Interviewer: The target is an HNH nuclease domain-containing protein, possibly just one domain of it: MAKSRRAKACDISQAVKAKVWERDQHRCIFCGSAVNVMPNAHVVPASDGGMGIEENIITACTRLAENDCHFRFDNGTKEERAAMYAQARAHLKQFYPNLENIEVRYKKYRF

The starting design is a 79-residue minibinder: NQQLQSGLSKSQQLFLKQMRPKLEKLIQKYGSNIKLLVKKVDKIAKQHPEYAWRFYAFVFKKLGLSDGDDSDSDDDLDQ

This is the structural model for those sequences.
């Protein structure tokens, strides 16, 4: 099965995951939980071309955790997703002050 | 350079390979009780905080809860 260039760009390497893990101090950036958290949540979703680069990836607790922040960030209400998106952007701006100038989307070529 | 692919040194990769059977035994023993399994995995994770997400990711994948983010990267615990 051939992997497209877009799909590869949106996948998160183990190296990026390790960097994000240390950046986020081993905790969910939303609720602060250290239990069952992973550094694998896309801020701009992979379905929207969000690349697997550290400027677009955050640490969040998963479905095996009580708060399930990764699921809520992807699938919550419109209001909840917008609030969490703002929280994620604010978090990333602390580490990347020029975030607004960093292209995190893979370039689209047709649809 | 294989270390850059995984983000781990050879000694760190060996450590994770040695941890894999411990995690597999926990999954085998406690897999029908997810809350208890998570507690058992968390005990190991607290002893090795720099690797904790790898333990959770391995368990998550073995339970069939992959979201596809790891489909093109080998799990360090499967190497």
């Amino acid at each position: 099965m051939a992997k497209s260039r877009r799909a590869k760009a949106c996948d998160i390497s183990q190296a990026v995951k390790a960097k994000v893990w240390e950046r986020d101090q081993h905790r969910c950036i939303f609720c602060g939980s250290a239990v069952n958290v992973m550094p694998n949540a896309h801020v701009v979703p992979a379905s929207d071309g969000g690349m697997g680069i550290e400027e677009n990836i955050i640490t969040a607790c998963t479905r095996l955790a009580e708060n399930d922040c990764h699921f809520r960030f992807d699938n919550g209400t419109k209001e909840e997703r917008a609030a969490m998106y703002a929280q994620a952007r604010a978090h990333l701006k602390q580490f990347y002050p020029n975030l607004e100038n960093i292209e995190v989307r893979y370039k689209k070529y047709r649809f | 350079n294989q270390q850059l692919q995984s983000g781990l040194s050879k000694s760190q990769q060996l450590f994770l390979k040695q941890m894999r059977p411990k995690l597999e035994k926990l999954i085998q023993k406690y897999g029908s009780n997810i809350k208890l399994l998570v507690k058992k995995v968390d005990k190991i994770a607290k002893q090795h905080p720099e690797y904790a997400w790898r333990f959770y990711a391995f368990v998550f994948k073995k339970l069939g809860l992959s979201d596809g983010d790891d489909s093109d990267s080998d799990d360090d615990l499967d190497q």

Where do they meet?

Designer: The binder's fourth helix lays Ala52 and Trp53 against target Trp21, Tyr56 against target Asn36 and Met38, and Phe60 against target Met38 and Thr62 through Leu64. Its third helix also reaches target Leu64, and its acidic tail meets target lysines. All structures and outcomes here are computed, not measured. Each mutant is compared with the parent, the best design so far.

Interviewer: What does Glu50Ser + Asp76Ala do?

Designer: Predicted binding is stronger, so this becomes the parent. Binder position 50 only grazes target Trp21, Glu22 and His26 either way, but serine may relieve repulsion from Glu22. In the tail, Ala76 eases off target Gln14 while Asp75 gains a backbone hydrogen bond to it. Either mutation could be responsible.

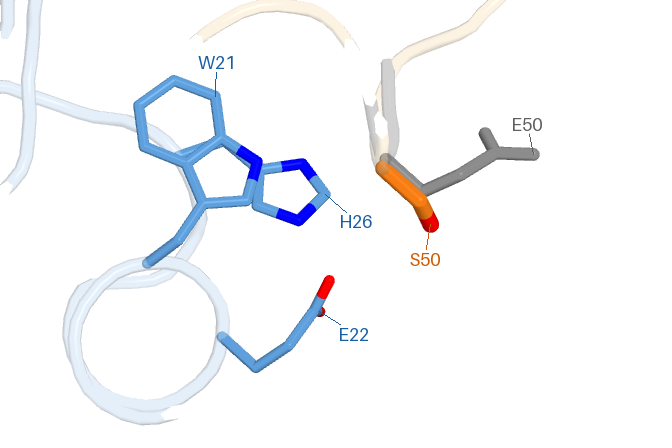
Glu50Ser beside target Trp21, Glu22 and His26, with the old side chain gray, the new orange and the target blue. The close-ups each come from a single predicted structure, whose polar contacts are dashed; a bond that most other predictions lack is treated as absent in the text.

Interviewer: And Ile34Leu + Phe60Met?

Designer: It ranks about level, and the parent stays. Leu34 sits more firmly on target Leu64. Met60 keeps that leucine but trades target Met38 and Thr62 for Asn36 and Arg63, suggesting that a flexible hydrophobic chain can replace the ring.

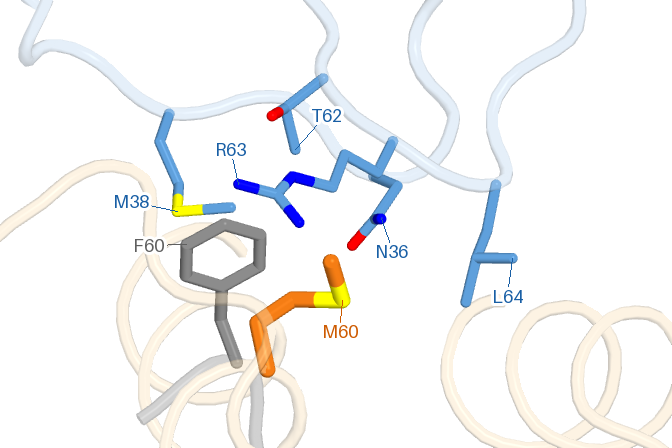
Phe60Met with target Asn36, Met38, Thr62, Arg63 and Leu64.

Interviewer: What about Phe60Ile + Leu65Gln?

Designer: This mutant is predicted to bind worse. Ile60 still meets target Met38, Thr62 and Leu64, and Gln65, in the following loop, still meets Leu64. These contacts don't explain the drop, though polar glutamine may suit a leucine partner poorly.

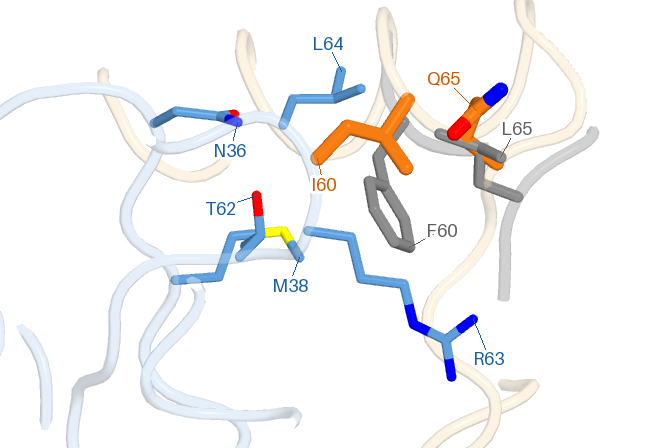
Phe60Ile + Leu65Gln near target Met38, Thr62, Arg63 and Leu64.

Interviewer: How does Trp53Met + Asp75Gln fare?

Designer: Predicted binding is much weaker. Met53 touches target Lys17, Trp21 and Pro39 as tryptophan does, but probably covers them less well than the broad indole ring. Gln75 also loses the backbone hydrogen bond to target Gln14, so the blame may be shared.

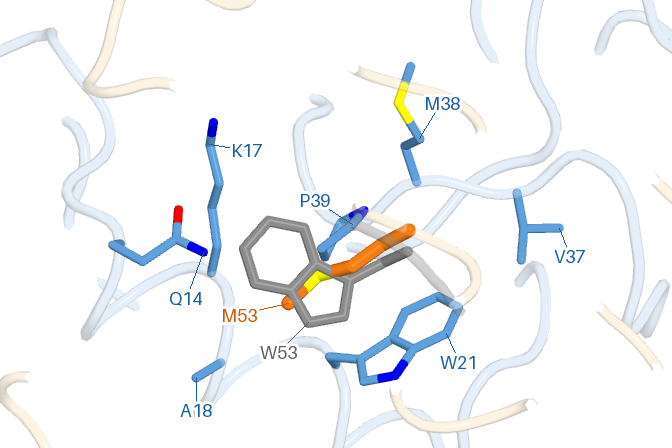
Trp53Met among target Gln14, Lys17, Trp21 and Pro39.

Interviewer: What happens with Val38Met + Tyr56His?

Designer: The pair is predicted to be tolerated, without displacing the parent. Binder position 38 stays on target Leu64. His56 gives up tyrosine's hydrogen bond to the target Ala34 backbone and its packing along Val35 through Val37, resting on target Met38 instead. New hydrogen bonds from binder Ser50 and Asp67 may compensate.

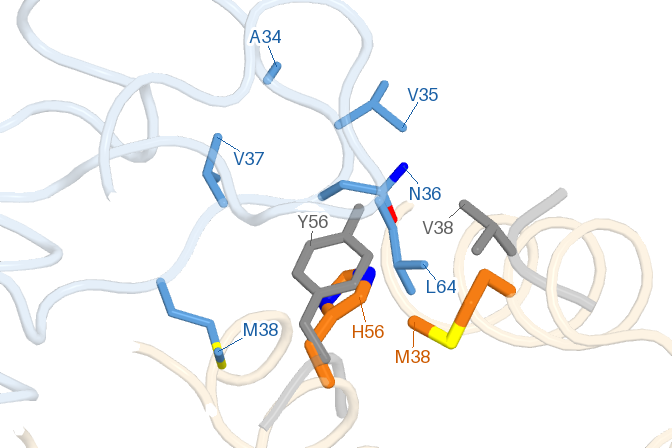
Tyr56His + Val38Met with target Ala34 through Met38 and Leu64.

Interviewer: And Pro49Gln + Trp53Val?

Designer: It ranks far lower, with no reliable binding arrangement to inspect. In the parent, Pro49 hydrogen bonds through its backbone to target Trp21, and Trp53 lies against that same residue. Valine is probably too small to replace the indole, and losing proline may also disturb the helix.

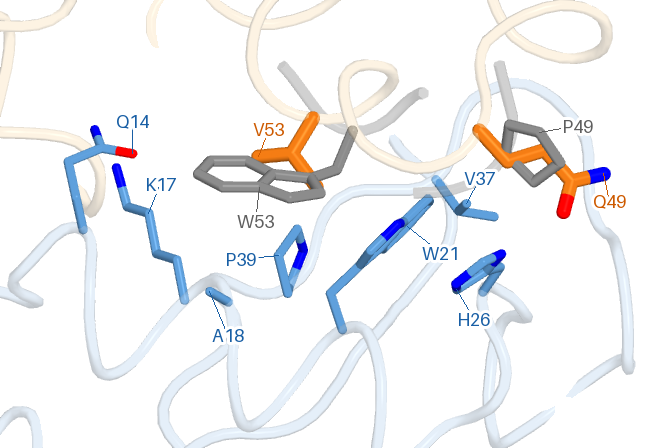
Trp53Val + Pro49Gln near target Lys17, Trp21, His26 and Pro39.

Interviewer: What comes of Val38Lys + Asp69Ile?

Designer: They are predicted to be severely damaging. The tail's Asp69 hydrogen bonds to target His42 and the Ala46 backbone, whereas isoleucine's side chain cannot, and it merely brushes target His70. Lys38 still reaches target Leu64, but brings a charge to a hydrophobic contact, which may add to the cost.

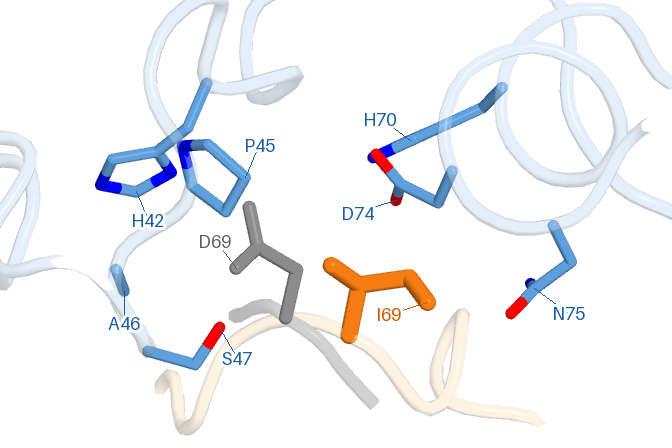
Asp69Ile near target His42, Pro45, Ala46, Ser47 and His70.

Interviewer: How about Asp42Tyr + Asp69Asn?

Designer: Predicted binding is weaker. Tyr42, on the third helix, keeps target Val35 and adds Ala34, but Asn69 holds no lasting target contact. Since asparagine is about aspartate's size, the negative charge may matter, though the tyrosine could also contribute.

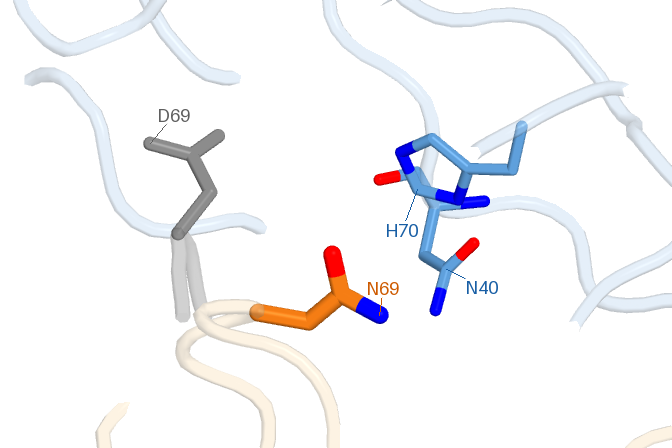
Asp69Asn near target Asn40 and His70, with the old binder laid onto the new pose.

Interviewer: What does Ala52Leu + Leu65Ala give?

Designer: This mutant is predicted to bind far worse, and its placement is uncertain. The parent's Ala52 sits against target Trp21, perhaps leaving no room for leucine. Shortening Leu65 could also cost its contact with target Leu64.

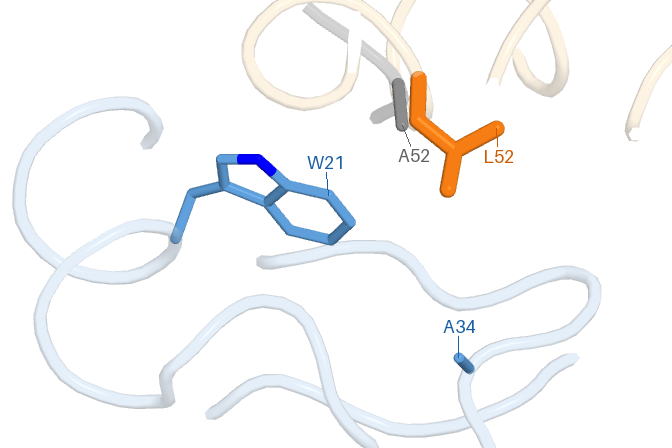
Ala52Leu beside target Trp21 and Ala34.

Interviewer: And Ala57Arg + Leu63Phe?

Designer: It ranks lower. Ala57, on the fourth helix, rests on target Met38. Arginine loses that contact and puts a positive charge near target Lys17, a plausible source of repulsion. Binder position 63 goes from grazing target Leu64 to having no steady partner.

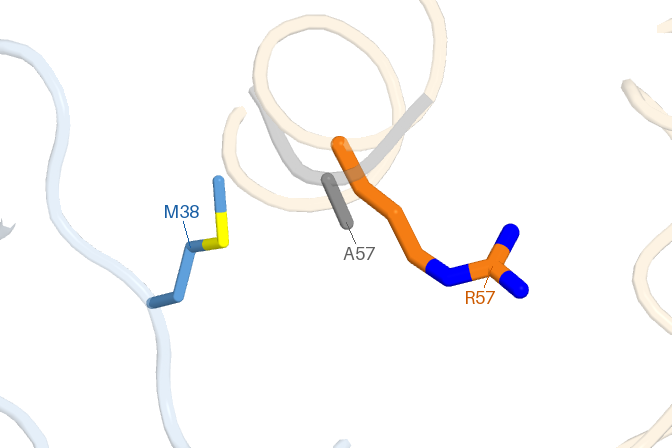
Ala57Arg beside target Met38.

Interviewer: What about Ala52Trp + Asp74His?

Designer: Predicted binding falls sharply, and no dependable pose emerges. The parent's Asp74 only skims target Gln14, so I suspect position 52 more. As with leucine, a larger side chain may crowd target Trp21, although neither replacement appears alone.

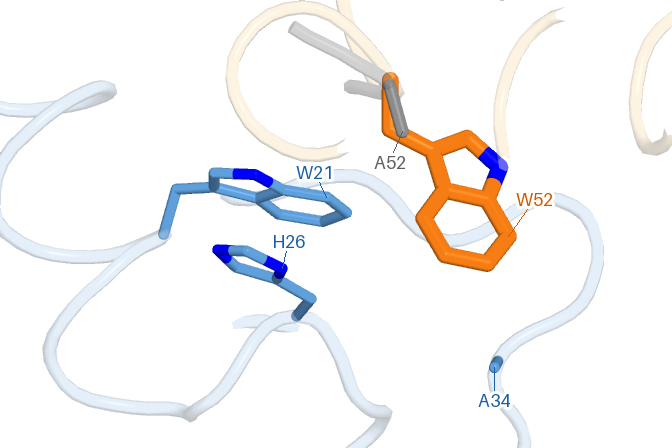
Ala52Trp with target Trp21, His26 and Ala34.

Interviewer: How does Ser50Ile + Asp70Lys compare?

Designer: The pair is predicted to be damaging. Ile50 gains a backbone hydrogen bond to target Trp21, and binder position 70 has no stable partner before or after. Farther off, binder Phe60 and Leu65 lose target Leu64, which may matter, but the contacts don't reveal which mutation causes this.

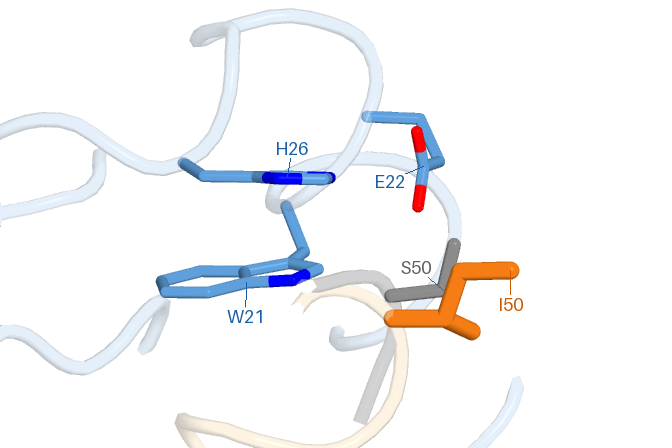
Ser50Ile beside target Trp21, Glu22 and His26.

Interviewer: And Phe60Tyr + Ser66Pro?

Designer: Predicted binding is essentially unchanged, so the parent stands. Tyr60 keeps phenylalanine's partners, adds target Asn36 and hydrogen bonds to the target Leu64 backbone. Pro66 replaces serine's backbone hydrogen bond to target Arg63 with packing. Gains and losses may cancel.

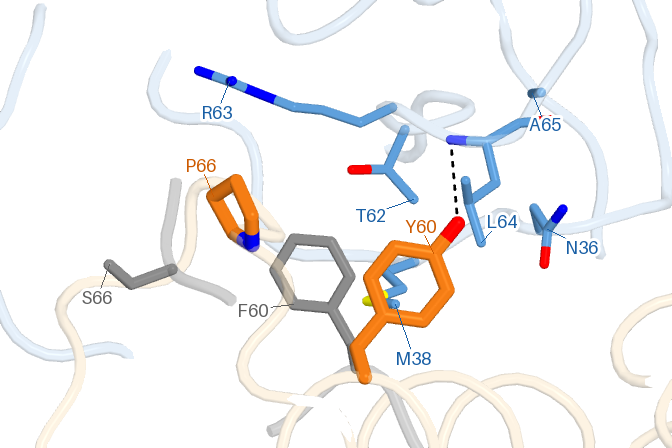
Phe60Tyr + Ser66Pro near target Asn36, Met38, Thr62, Arg63 and Leu64.

Interviewer: What is the effect of Ala57Ser + Ala76Gln?

Designer: The mutant ranks below the parent. Ser57 scarcely reaches target Met38, and Gln76 loses alanine's faint contact with target Gln14. Taken with the arginine mutant, this suggests polar groups suit position 57 poorly.

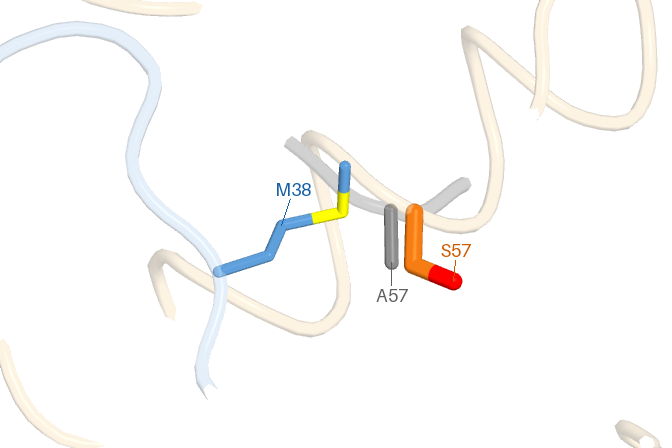
Ala57Ser beside target Met38.

Interviewer: What about Val38Met + Ala57Met?

Designer: It is predicted to be advantageous and becomes the parent. Binder Met38 stays on target Leu64, while Met57 keeps target Met38 and extends to Lys17. A long, uncharged chain can plausibly lie along lysine's hydrocarbon stem without repulsion. Binder Tyr56 also picks up target Met38, and Asp78 gains a backbone hydrogen bond to target Gln14. Val38Met brings no gain alongside Tyr56His, which hints at Met57 without isolating it.

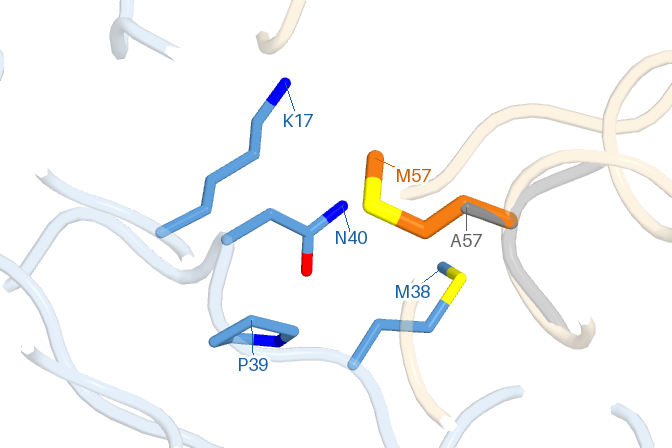
Ala57Met with target Lys17, Met38, Pro39 and Asn40.

Interviewer: And Asp42Asn + Asp67Ser?

Designer: The ranking barely moves, and the parent is kept. Asn42 meets target Val35 as aspartate does, Ser67 loosens the contact with target His70, and binder Asp72 loses its salt bridge to target Lys17. Neither replaced charge appears essential.

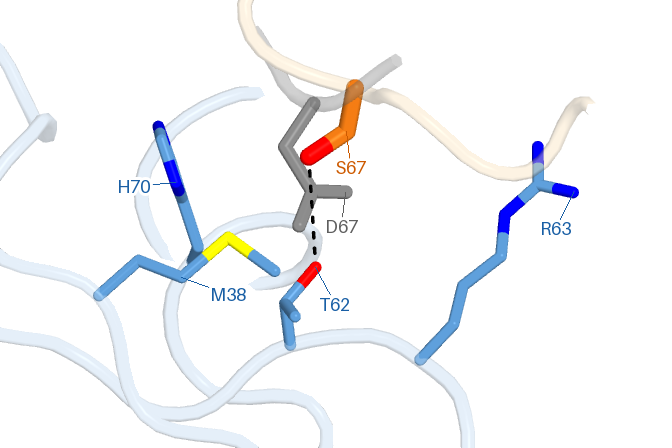
Asp67Ser near target Met38, Thr62, Arg63 and His70.

Interviewer: Which design is best overall?

Designer: The one carrying Val38Met + Glu50Ser + Ala57Met + Asp76Ala. It ranks far above the start, with a confidently predicted interface: NQQLQSGLSKSQQLFLKQMRPKLEKLIQKYGSNIKLLMKKVDKIAKQHPSYAWRFYMFVFKKLGLSDGDDSDSDDALDQ

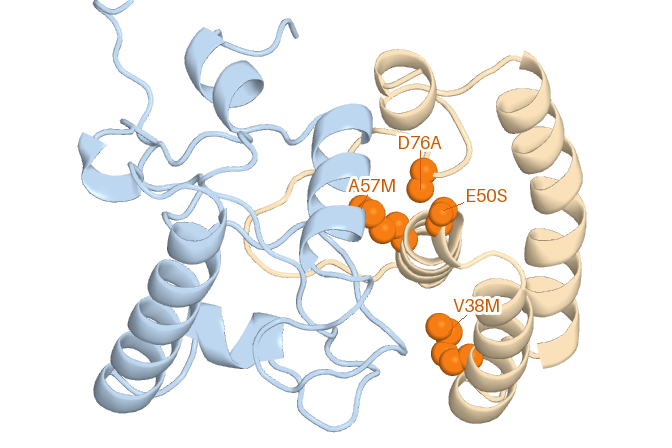
The whole final complex, with the target pale blue, the binder pale orange and side chains differing from the start as orange spheres.

Interviewer: So what does this target want from a binder?

Designer: The predictions favor a largely hydrophobic helix face, with small Ala52 and broad Trp53 against target Trp21, Met57 spanning target Lys17 and Met38, and Tyr56 along target Val35 through Met38. Position 60 accepts phenylalanine, tyrosine or methionine, and hydrophobic residues at binder positions 34, 38 and 65 cover target Leu64.

Around that core, they favor Pro49 and Ser50 near target Trp21 and Glu22, and Asp69 hydrogen bonding to the target backbone around Ala46. They disfavor bulk at binder position 52, a smaller residue at 53, polar or positive groups at 57, and replacing Asp69. Because the mutations come in pairs, each of these preferences remains an inference.